User: The target is a type II toxin-antitoxin system HicA family toxin from unclassified Actinomycetes.

Target sequence: MKRRDLIHKLIRAAKLIDGSAIGIDTRGKHDKLLYKDLRVPIPRHHEISVGTTRAIFQAFEGHFGKDWWRND

Starting nanobody, numbered sequentially: QVQLVESGGGLVQAGGSLRLSCAASGYISSGGPRGWYRQAPGKERELVAAIGYDDFTEYADSVKGRFTISRDNAKNTVYLQMNSLKPEDTAVYYCNFDDLYIINGPYSEDAYWGKGTPVTVSS

Folding the sequences together gives this model.
Amino acid sequence: MKRRDLIHKLIRAAKLIDGSAIGIDTRGKHDKLLYKDLRVPIPRHHEISVGTTRAIFQAFEGHFGKDWWRND
Amino acid sequence: QVQLVESGGGLVQAGGSLRLSCAASGYISSGGPRGWYRQAPGKERELVAAIGYDDFTEYADSVKGRFTISRDNAKNTVYLQMNSLKPEDTAVYYCNFDDLYIINGPYSEDAYWGKGTPVTVSS
Repeated sequence: MKRRDLIHKLIRAAKLIDGSAIGIDTRGKHDKLLYKDLRVPIPRHHEISVGTTRAIFQAFEGHFGKDWWRND
Repeated sequence: QVQLVESGGGLVQAGGSLRLSCAASGYISSGGPRGWYRQAPGKERELVAAIGYDDFTEYADSVKGRFTISRDNAKNTVYLQMNSLKPEDTAVYYCNFDDLYIINGPYSEDAYWGKGTPVTVSS
């Protein structure tokens, strides 16, 4: 999945849940996705592997619901 | 999908005041950053003022103490109060809304922009 498309999917889910923003922290060795109390690493690569994409989406399940990325 | 409508620009004498407004229509994140940028003829677009998630504000040095950014989240609107205007403030002013908050970064590649509202300050 393209990194941009992954981030857009997170933004869309956050809008539907409560309107909170998705953030990115680029200051450290790795980029981190920010959402409320969550900090989730994301690769800087233009294309994100299927396994990494799933791991990122699973990290958001506590806020977005179980298997939330499959309910489009 | 998201449309930004700017208003409040125009011609004003030096020392005067203007209040710019920018209202967003469509679905946009309530916690995302908002900002005002300006571009004078022959110059690059520059940040004027920005307001973040916790209402943290940032201003260009040239406008500190004269300009105030604020927002009304219920109306999806951002404002720029411009006081003590100078001829060097003459520019096209653009509002900016973003769904993505970038720490230590500017607006994202997918930020929303208004079409711009001209401000002319005559001496």

Advisor: All structures and binding outcomes here are predicted, not measured.

User: What do G31N and N104R do to the nanobody?

Advisor: The design ranks worse. In the starting binder, G31 in CDR1 grazes target G19 and A21, while N104 in CDR3 rests against target R27. The variant cannot be placed reliably, possibly because the two arginines repel.

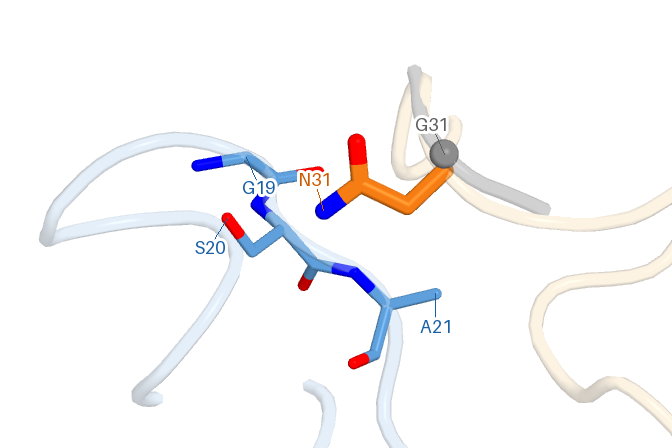
G31N is overlaid on the earlier pose near target G19, S20 and A21, with the old side chain gray, the new orange and target residues blue. Here and below, any dashes link polar atoms that lie close in one sampled model; the description keeps to bonds found in a majority of the models.

User: How about D99K with N104G?

Advisor: The modelled interface deteriorates. D99 in CDR3 touches target I11 and forms a salt bridge with target K15. Lysine would turn that attraction into repulsion, though no dependable pose shows it.

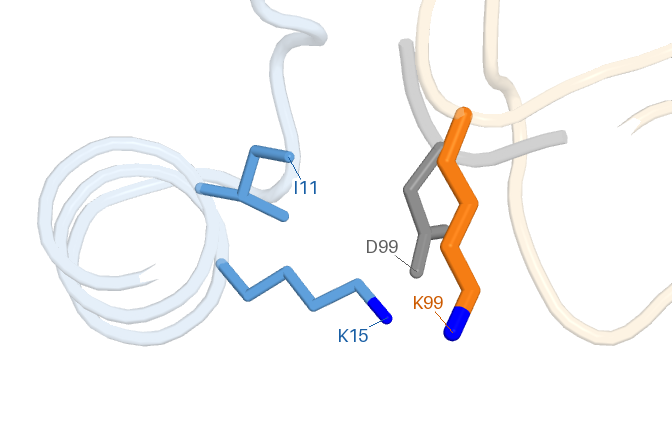
D99K is shown with target I11 and K15.

User: And L100V with N104D?

Advisor: This ranks lower, with an uncertain pose. L100 in CDR3 sits in a hydrophobic patch of target I7, I11, I22, G23 and I24. The shorter valine may reach it poorly, but N104D could also contribute.

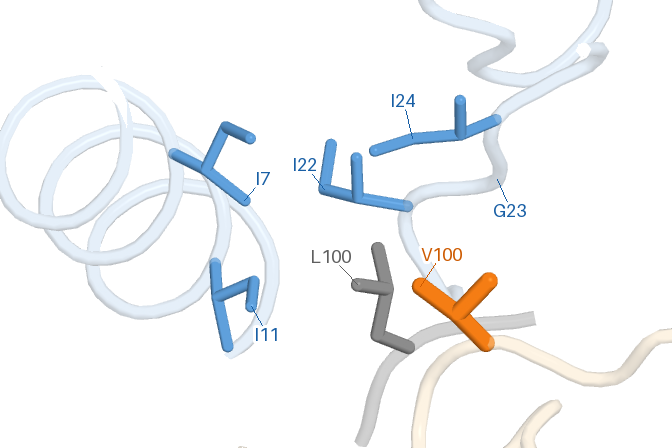
L100V is overlaid on the earlier pose among target I7, I11 and I22 to I24.

User: What about Y27N, S29E and L100M?

Advisor: Binding is less likely, by the model. Y27 in CDR1 lies against target K15 and hydrogen-bonds to the backbone there and at L16, while binder S29 makes only glancing contact. Asparagine may lack tyrosine's reach, but no reliable pose emerges to clarify any of the replacements.

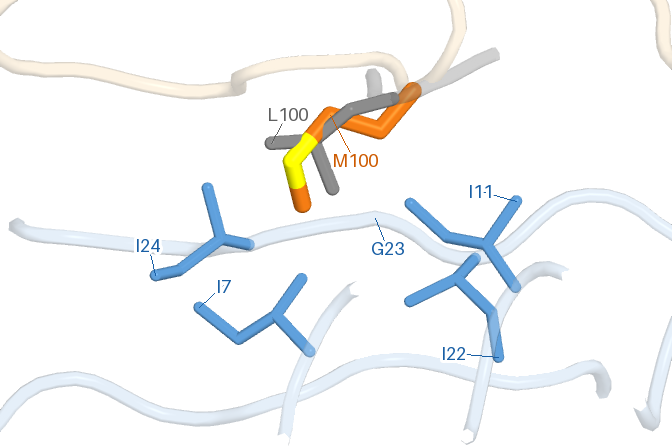
L100M appears with target I7, I11 and I22 to I24.

User: Suppose the replacements are D99R and Y107P?

Advisor: The design ranks worse and has no settled placement. Y107 in CDR3 makes no lasting target contact, so suspicion falls on again putting a positive charge beside target K15.

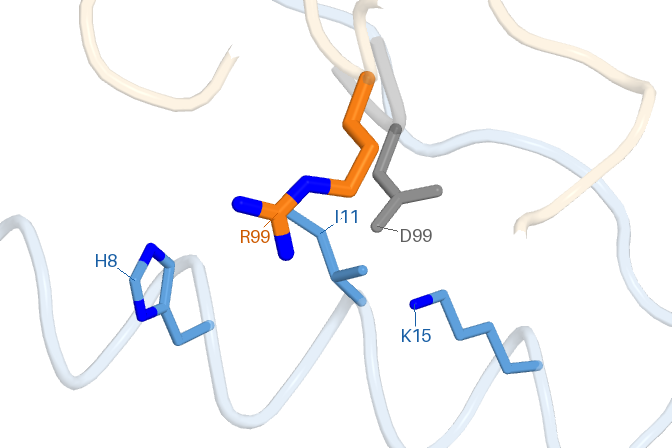
D99R is overlaid on the earlier pose near target H8, I11 and K15.

User: And D99R with S30P?

Advisor: It ranks lower, and its pose is unresolved. Besides the charge reversal, proline removes the backbone NH of binder S30, which could disturb that residue's hydrogen bonding with target G19.

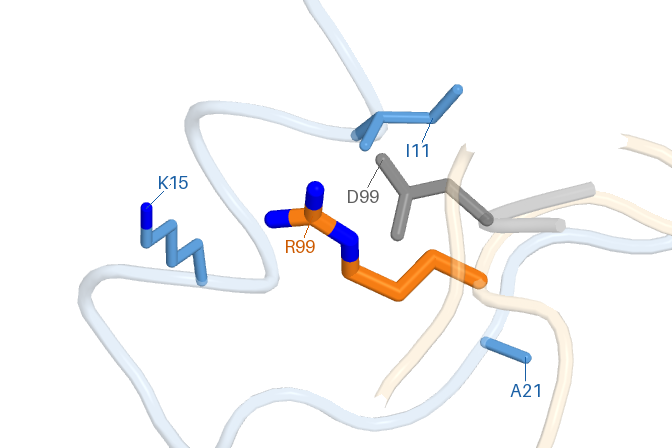
D99R is shown with target I11, K15 and A21.

User: What happens when G31N and Y107P are paired?

Advisor: The modelled interface improves greatly, making this the baseline. Where glycine only skimmed the surface, N31 rests against target S20 and hydrogen-bonds to the backbone of target A21. Binder S29 gains contact with target S20, binder Y53 with target A21, and binder D99 adds a backbone hydrogen bond to target I22. P107 has no steady contact but might shape CDR3. Each replacement lost earlier with another partner, so neither earns sole credit.

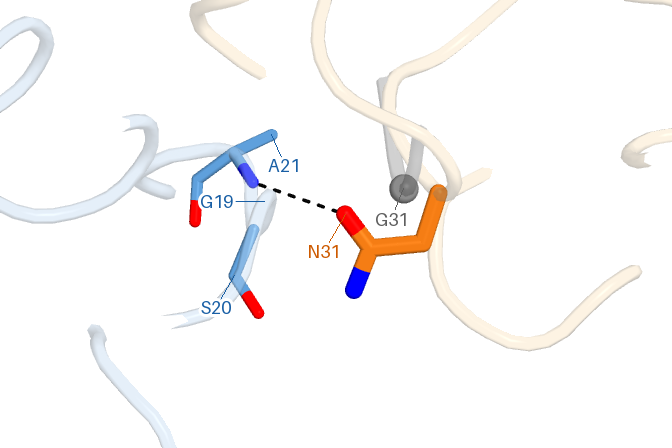
G31N appears beside target G19, S20 and A21.

User: How do Y27S, D99R and Y101V fare?

Advisor: They rank far worse than the new baseline, without a trustworthy pose. The first two remove the ring and the acid that engage target K15. Binder Y101 pairs with target I22 and I24 through its backbone, so valine's effect is unclear.

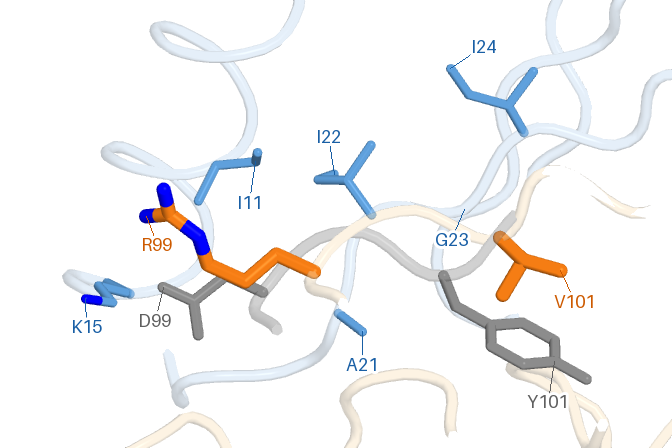
D99R and Y101V are shown with target I11, K15 and A21 to I24.

User: What about D99K with L100G?

Advisor: By the model, this is much less likely to bind. Its placement is uncertain, but lysine cannot keep the salt bridge to target K15, and glycine has no side chain to cover the target's isoleucines.

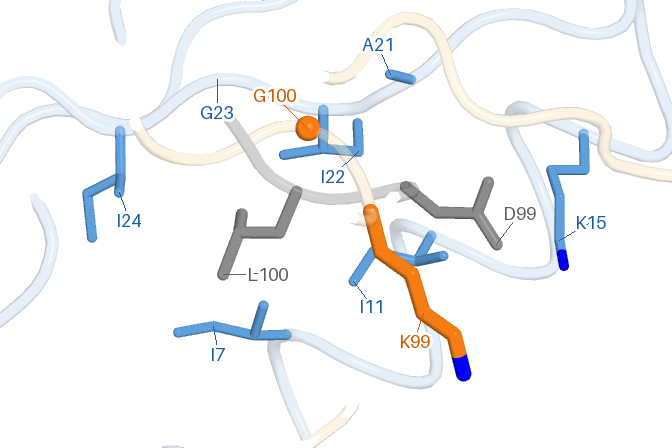
L100G and D99K are overlaid on the earlier pose near target I7, I11, K15, I22 and I24.

User: And Y27V, I102F and N104Y?

Advisor: The design ranks far lower. V27 still touches target K15 but loses tyrosine's hydrogen bonds to the target backbone at K15 and L16. In CDR3, F102 keeps contact with target I24 and adds T26, while Y104 stays against target R27. The extra packing apparently cannot offset the losses, which include binder Y53's contact with target A21.

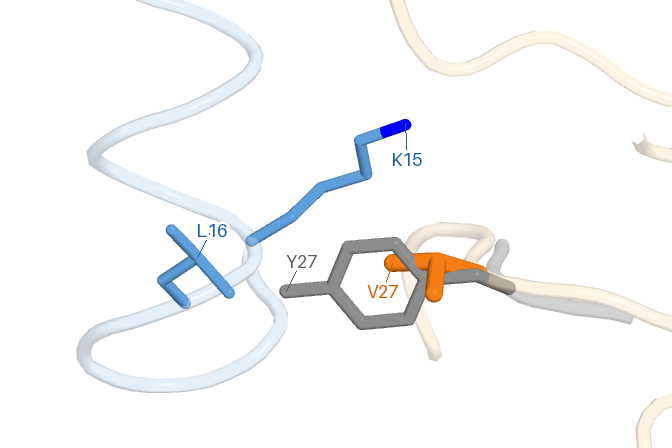
Y27V is shown with target K15 and L16.

User: What do G32L and L100K do?

Advisor: The modelled interface deteriorates sharply, leaving no clear pose. Lysine would bring a charge into the target's hydrophobic patch, and leucine might crowd target A21, which G32 in CDR1 only brushes.

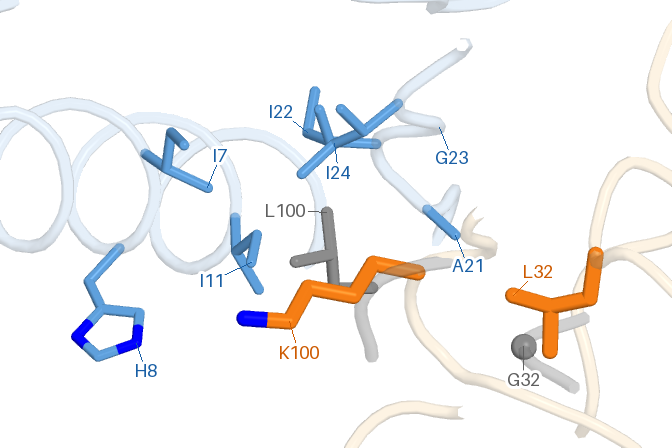
L100K and G32L appear with target I7, I11 and A21 to I24.

User: How about N31G, D99Y and N104G?

Advisor: This ranks better and becomes the baseline. The pose shifts, and Y99 lies against target K15 and G19, giving up the salt bridge and target I11 contact but keeping the backbone bond to target I22. Neither glycine holds a steady contact. Binder Y27 loses one hydrogen bond to target K15 but now reaches D18 and G19, and binder S29 gains a backbone bond to target G19. Position 99 evidently need not be acidic, although the gain belongs to the replacements jointly.

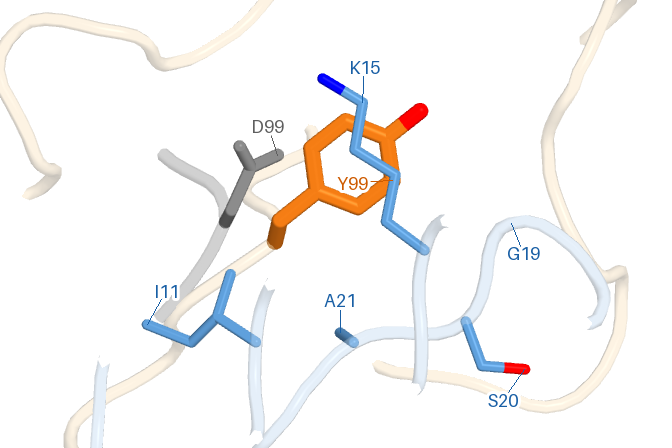
D99Y is shown with target I11, K15 and G19 to A21.

User: What follows from F97I and Y101H?

Advisor: The design ranks far worse and cannot be positioned with confidence. F97 in CDR3 covers target A21, perhaps better than isoleucine can. Histidine could in principle keep binder Y101's backbone bonds, so the contacts leave its role unexplained.

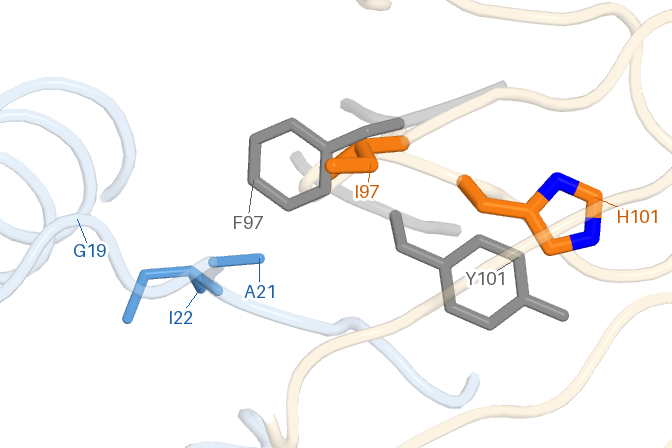
Y101H and F97I are overlaid on the earlier pose near target G19, A21 and I22.

User: And Y27F, F56L and L100T?

Advisor: Binding becomes far less likely, by the model. Lacking the hydroxyl, F27 loses the hydrogen bonds to target K15 and L16. L56 in CDR2 loses phenylalanine's contact with target R27, and T100 keeps target I11 but not I24. Any of these losses may matter.

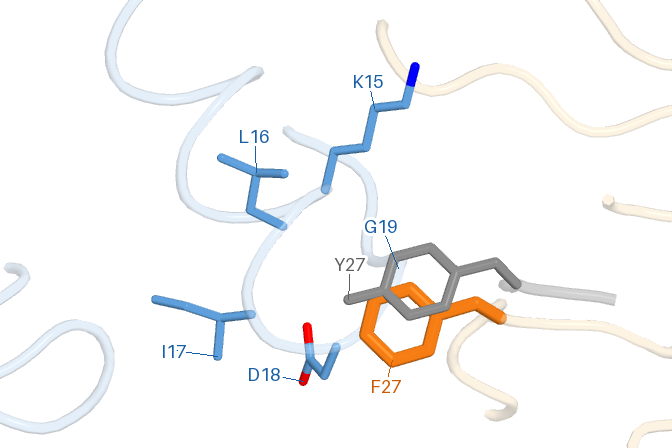
Y27F appears beside target K15 to G19.

User: What about Y53M, D54Y and Y101L?

Advisor: They rank much lower, in a shifted pose. In the baseline's CDR2, Y53 hydrogen-bonds to target A21 and lies against L34, Y35 and K36, while binder D54 forms a salt bridge with target R39. M53 merely skims the target's D18 to S20 loop, and Y54 meets target D18 instead. L101 preserves the backbone pairing, which points toward CDR2 as the cause.

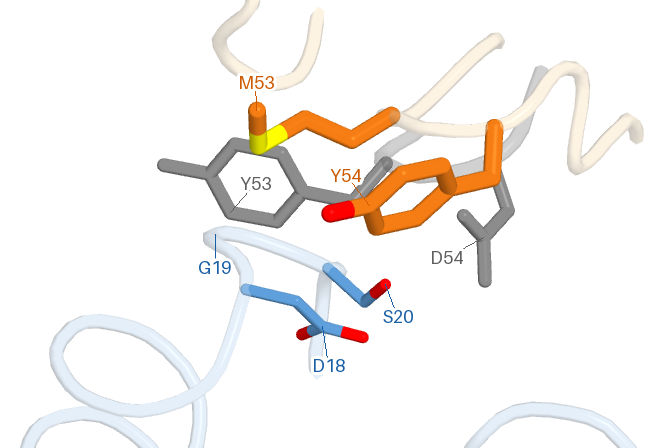
Y53M and D54Y are shown near target D18, G19 and S20, with the old binder overlaid on the new pose.

User: How do I28R, F97D and Y99L compare?

Advisor: The modelled interface deteriorates severely, with no credible pose. Binder I28 hardly meets the target, so likelier causes are the rings removed from beside target A21 and K15.

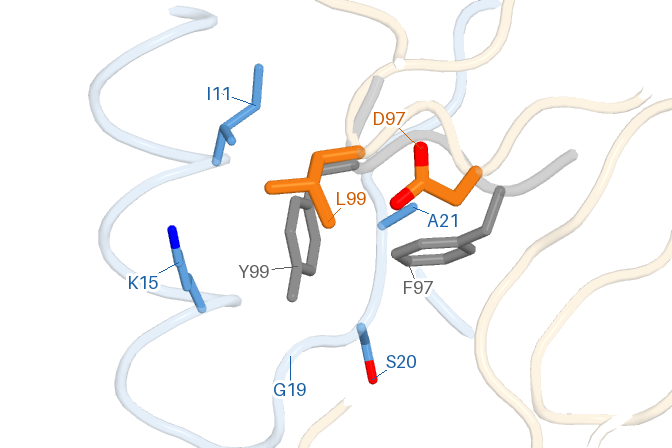
Y99L and F97D appear with target I11, K15 and G19 to A21.

User: And F56L with Y99L?

Advisor: This ranks far worse, and the new contacts are uncertain. Leucine may be a poor substitute for flat rings lying along target R27 and K15, though neither replacement is tested alone.

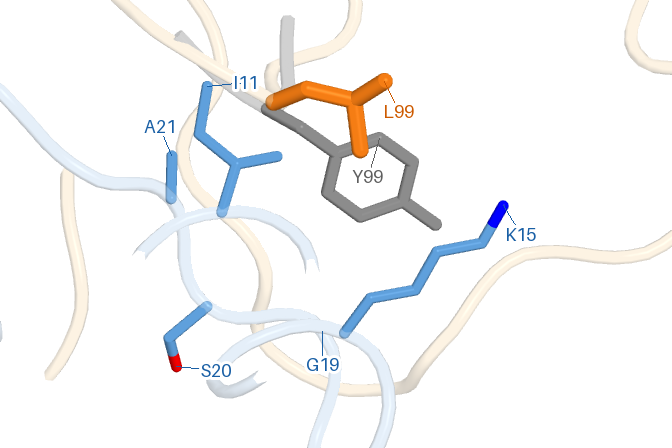
Y99L is shown with target I11, K15 and G19 to A21.

User: What do I28H and F56D do?

Advisor: The design ranks much lower. H28 makes no lasting contact, and D56 leaves target R27 to graze K36 and D37. Binder Y27 also loses its hydrogen bonds to target K15 and L16, suggesting that the disturbance spreads beyond the replaced residues.

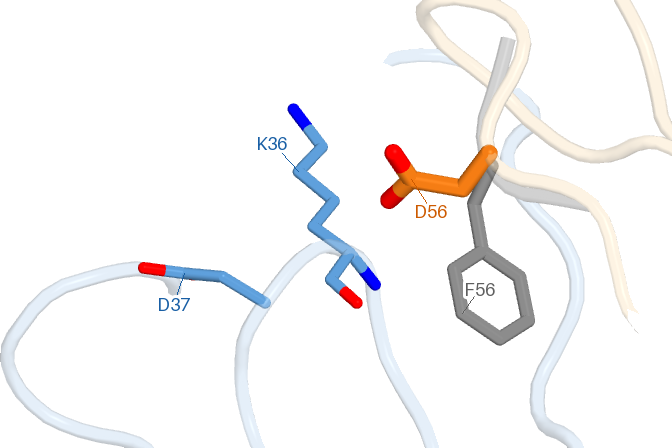
F56D is shown near target K36 and D37, with the old binder overlaid on the new pose.

User: Which design is best overall, and what does this target want?

Advisor: The best carries D99Y, N104G and Y107P, with position 31 back to glycine, and ranks far higher than the start.

Final sequence: QVQLVESGGGLVQAGGSLRLSCAASGYISSGGPRGWYRQAPGKERELVAAIGYDDFTEYADSVKGRFTISRDNAKNTVYLQMNSLKPEDTAVYYCNFDYLYIIGGPPSEDAYWGKGTPVTVSS

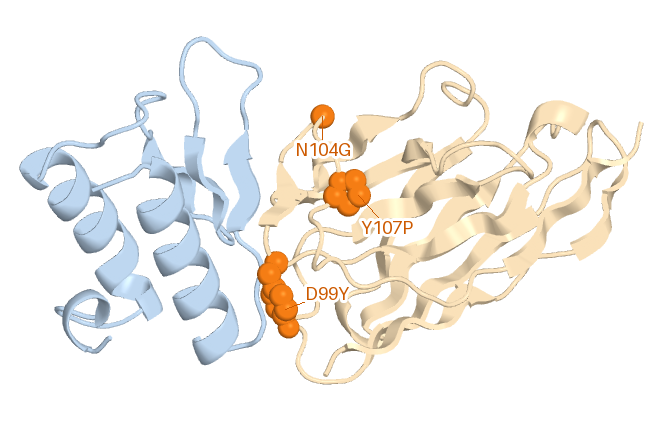
The final complex has the target in pale blue and the binder in pale orange, with side chains that differ from the start as orange spheres.

The predictions favor a CDR3 whose backbone at 99, 101 and 103 pairs with the target strand at I22 and I24, with leucine at 100 covering the nearby isoleucines. They favor aromatic binder residues around it: Y99 against target K15, F97 on target A21 and F56 along target R27. Binder Y27 and Y53 combine packing with hydrogen bonds to the target backbone, and binder D54 supplies an acid for target R39.

Because the replacements come in groups, the cautions are inferences: avoid positive charge at binder position 99, small or polar side chains at 100, loss of the tyrosine hydroxyl at 27, and removal of the rings at 53, 56, 97 and 99.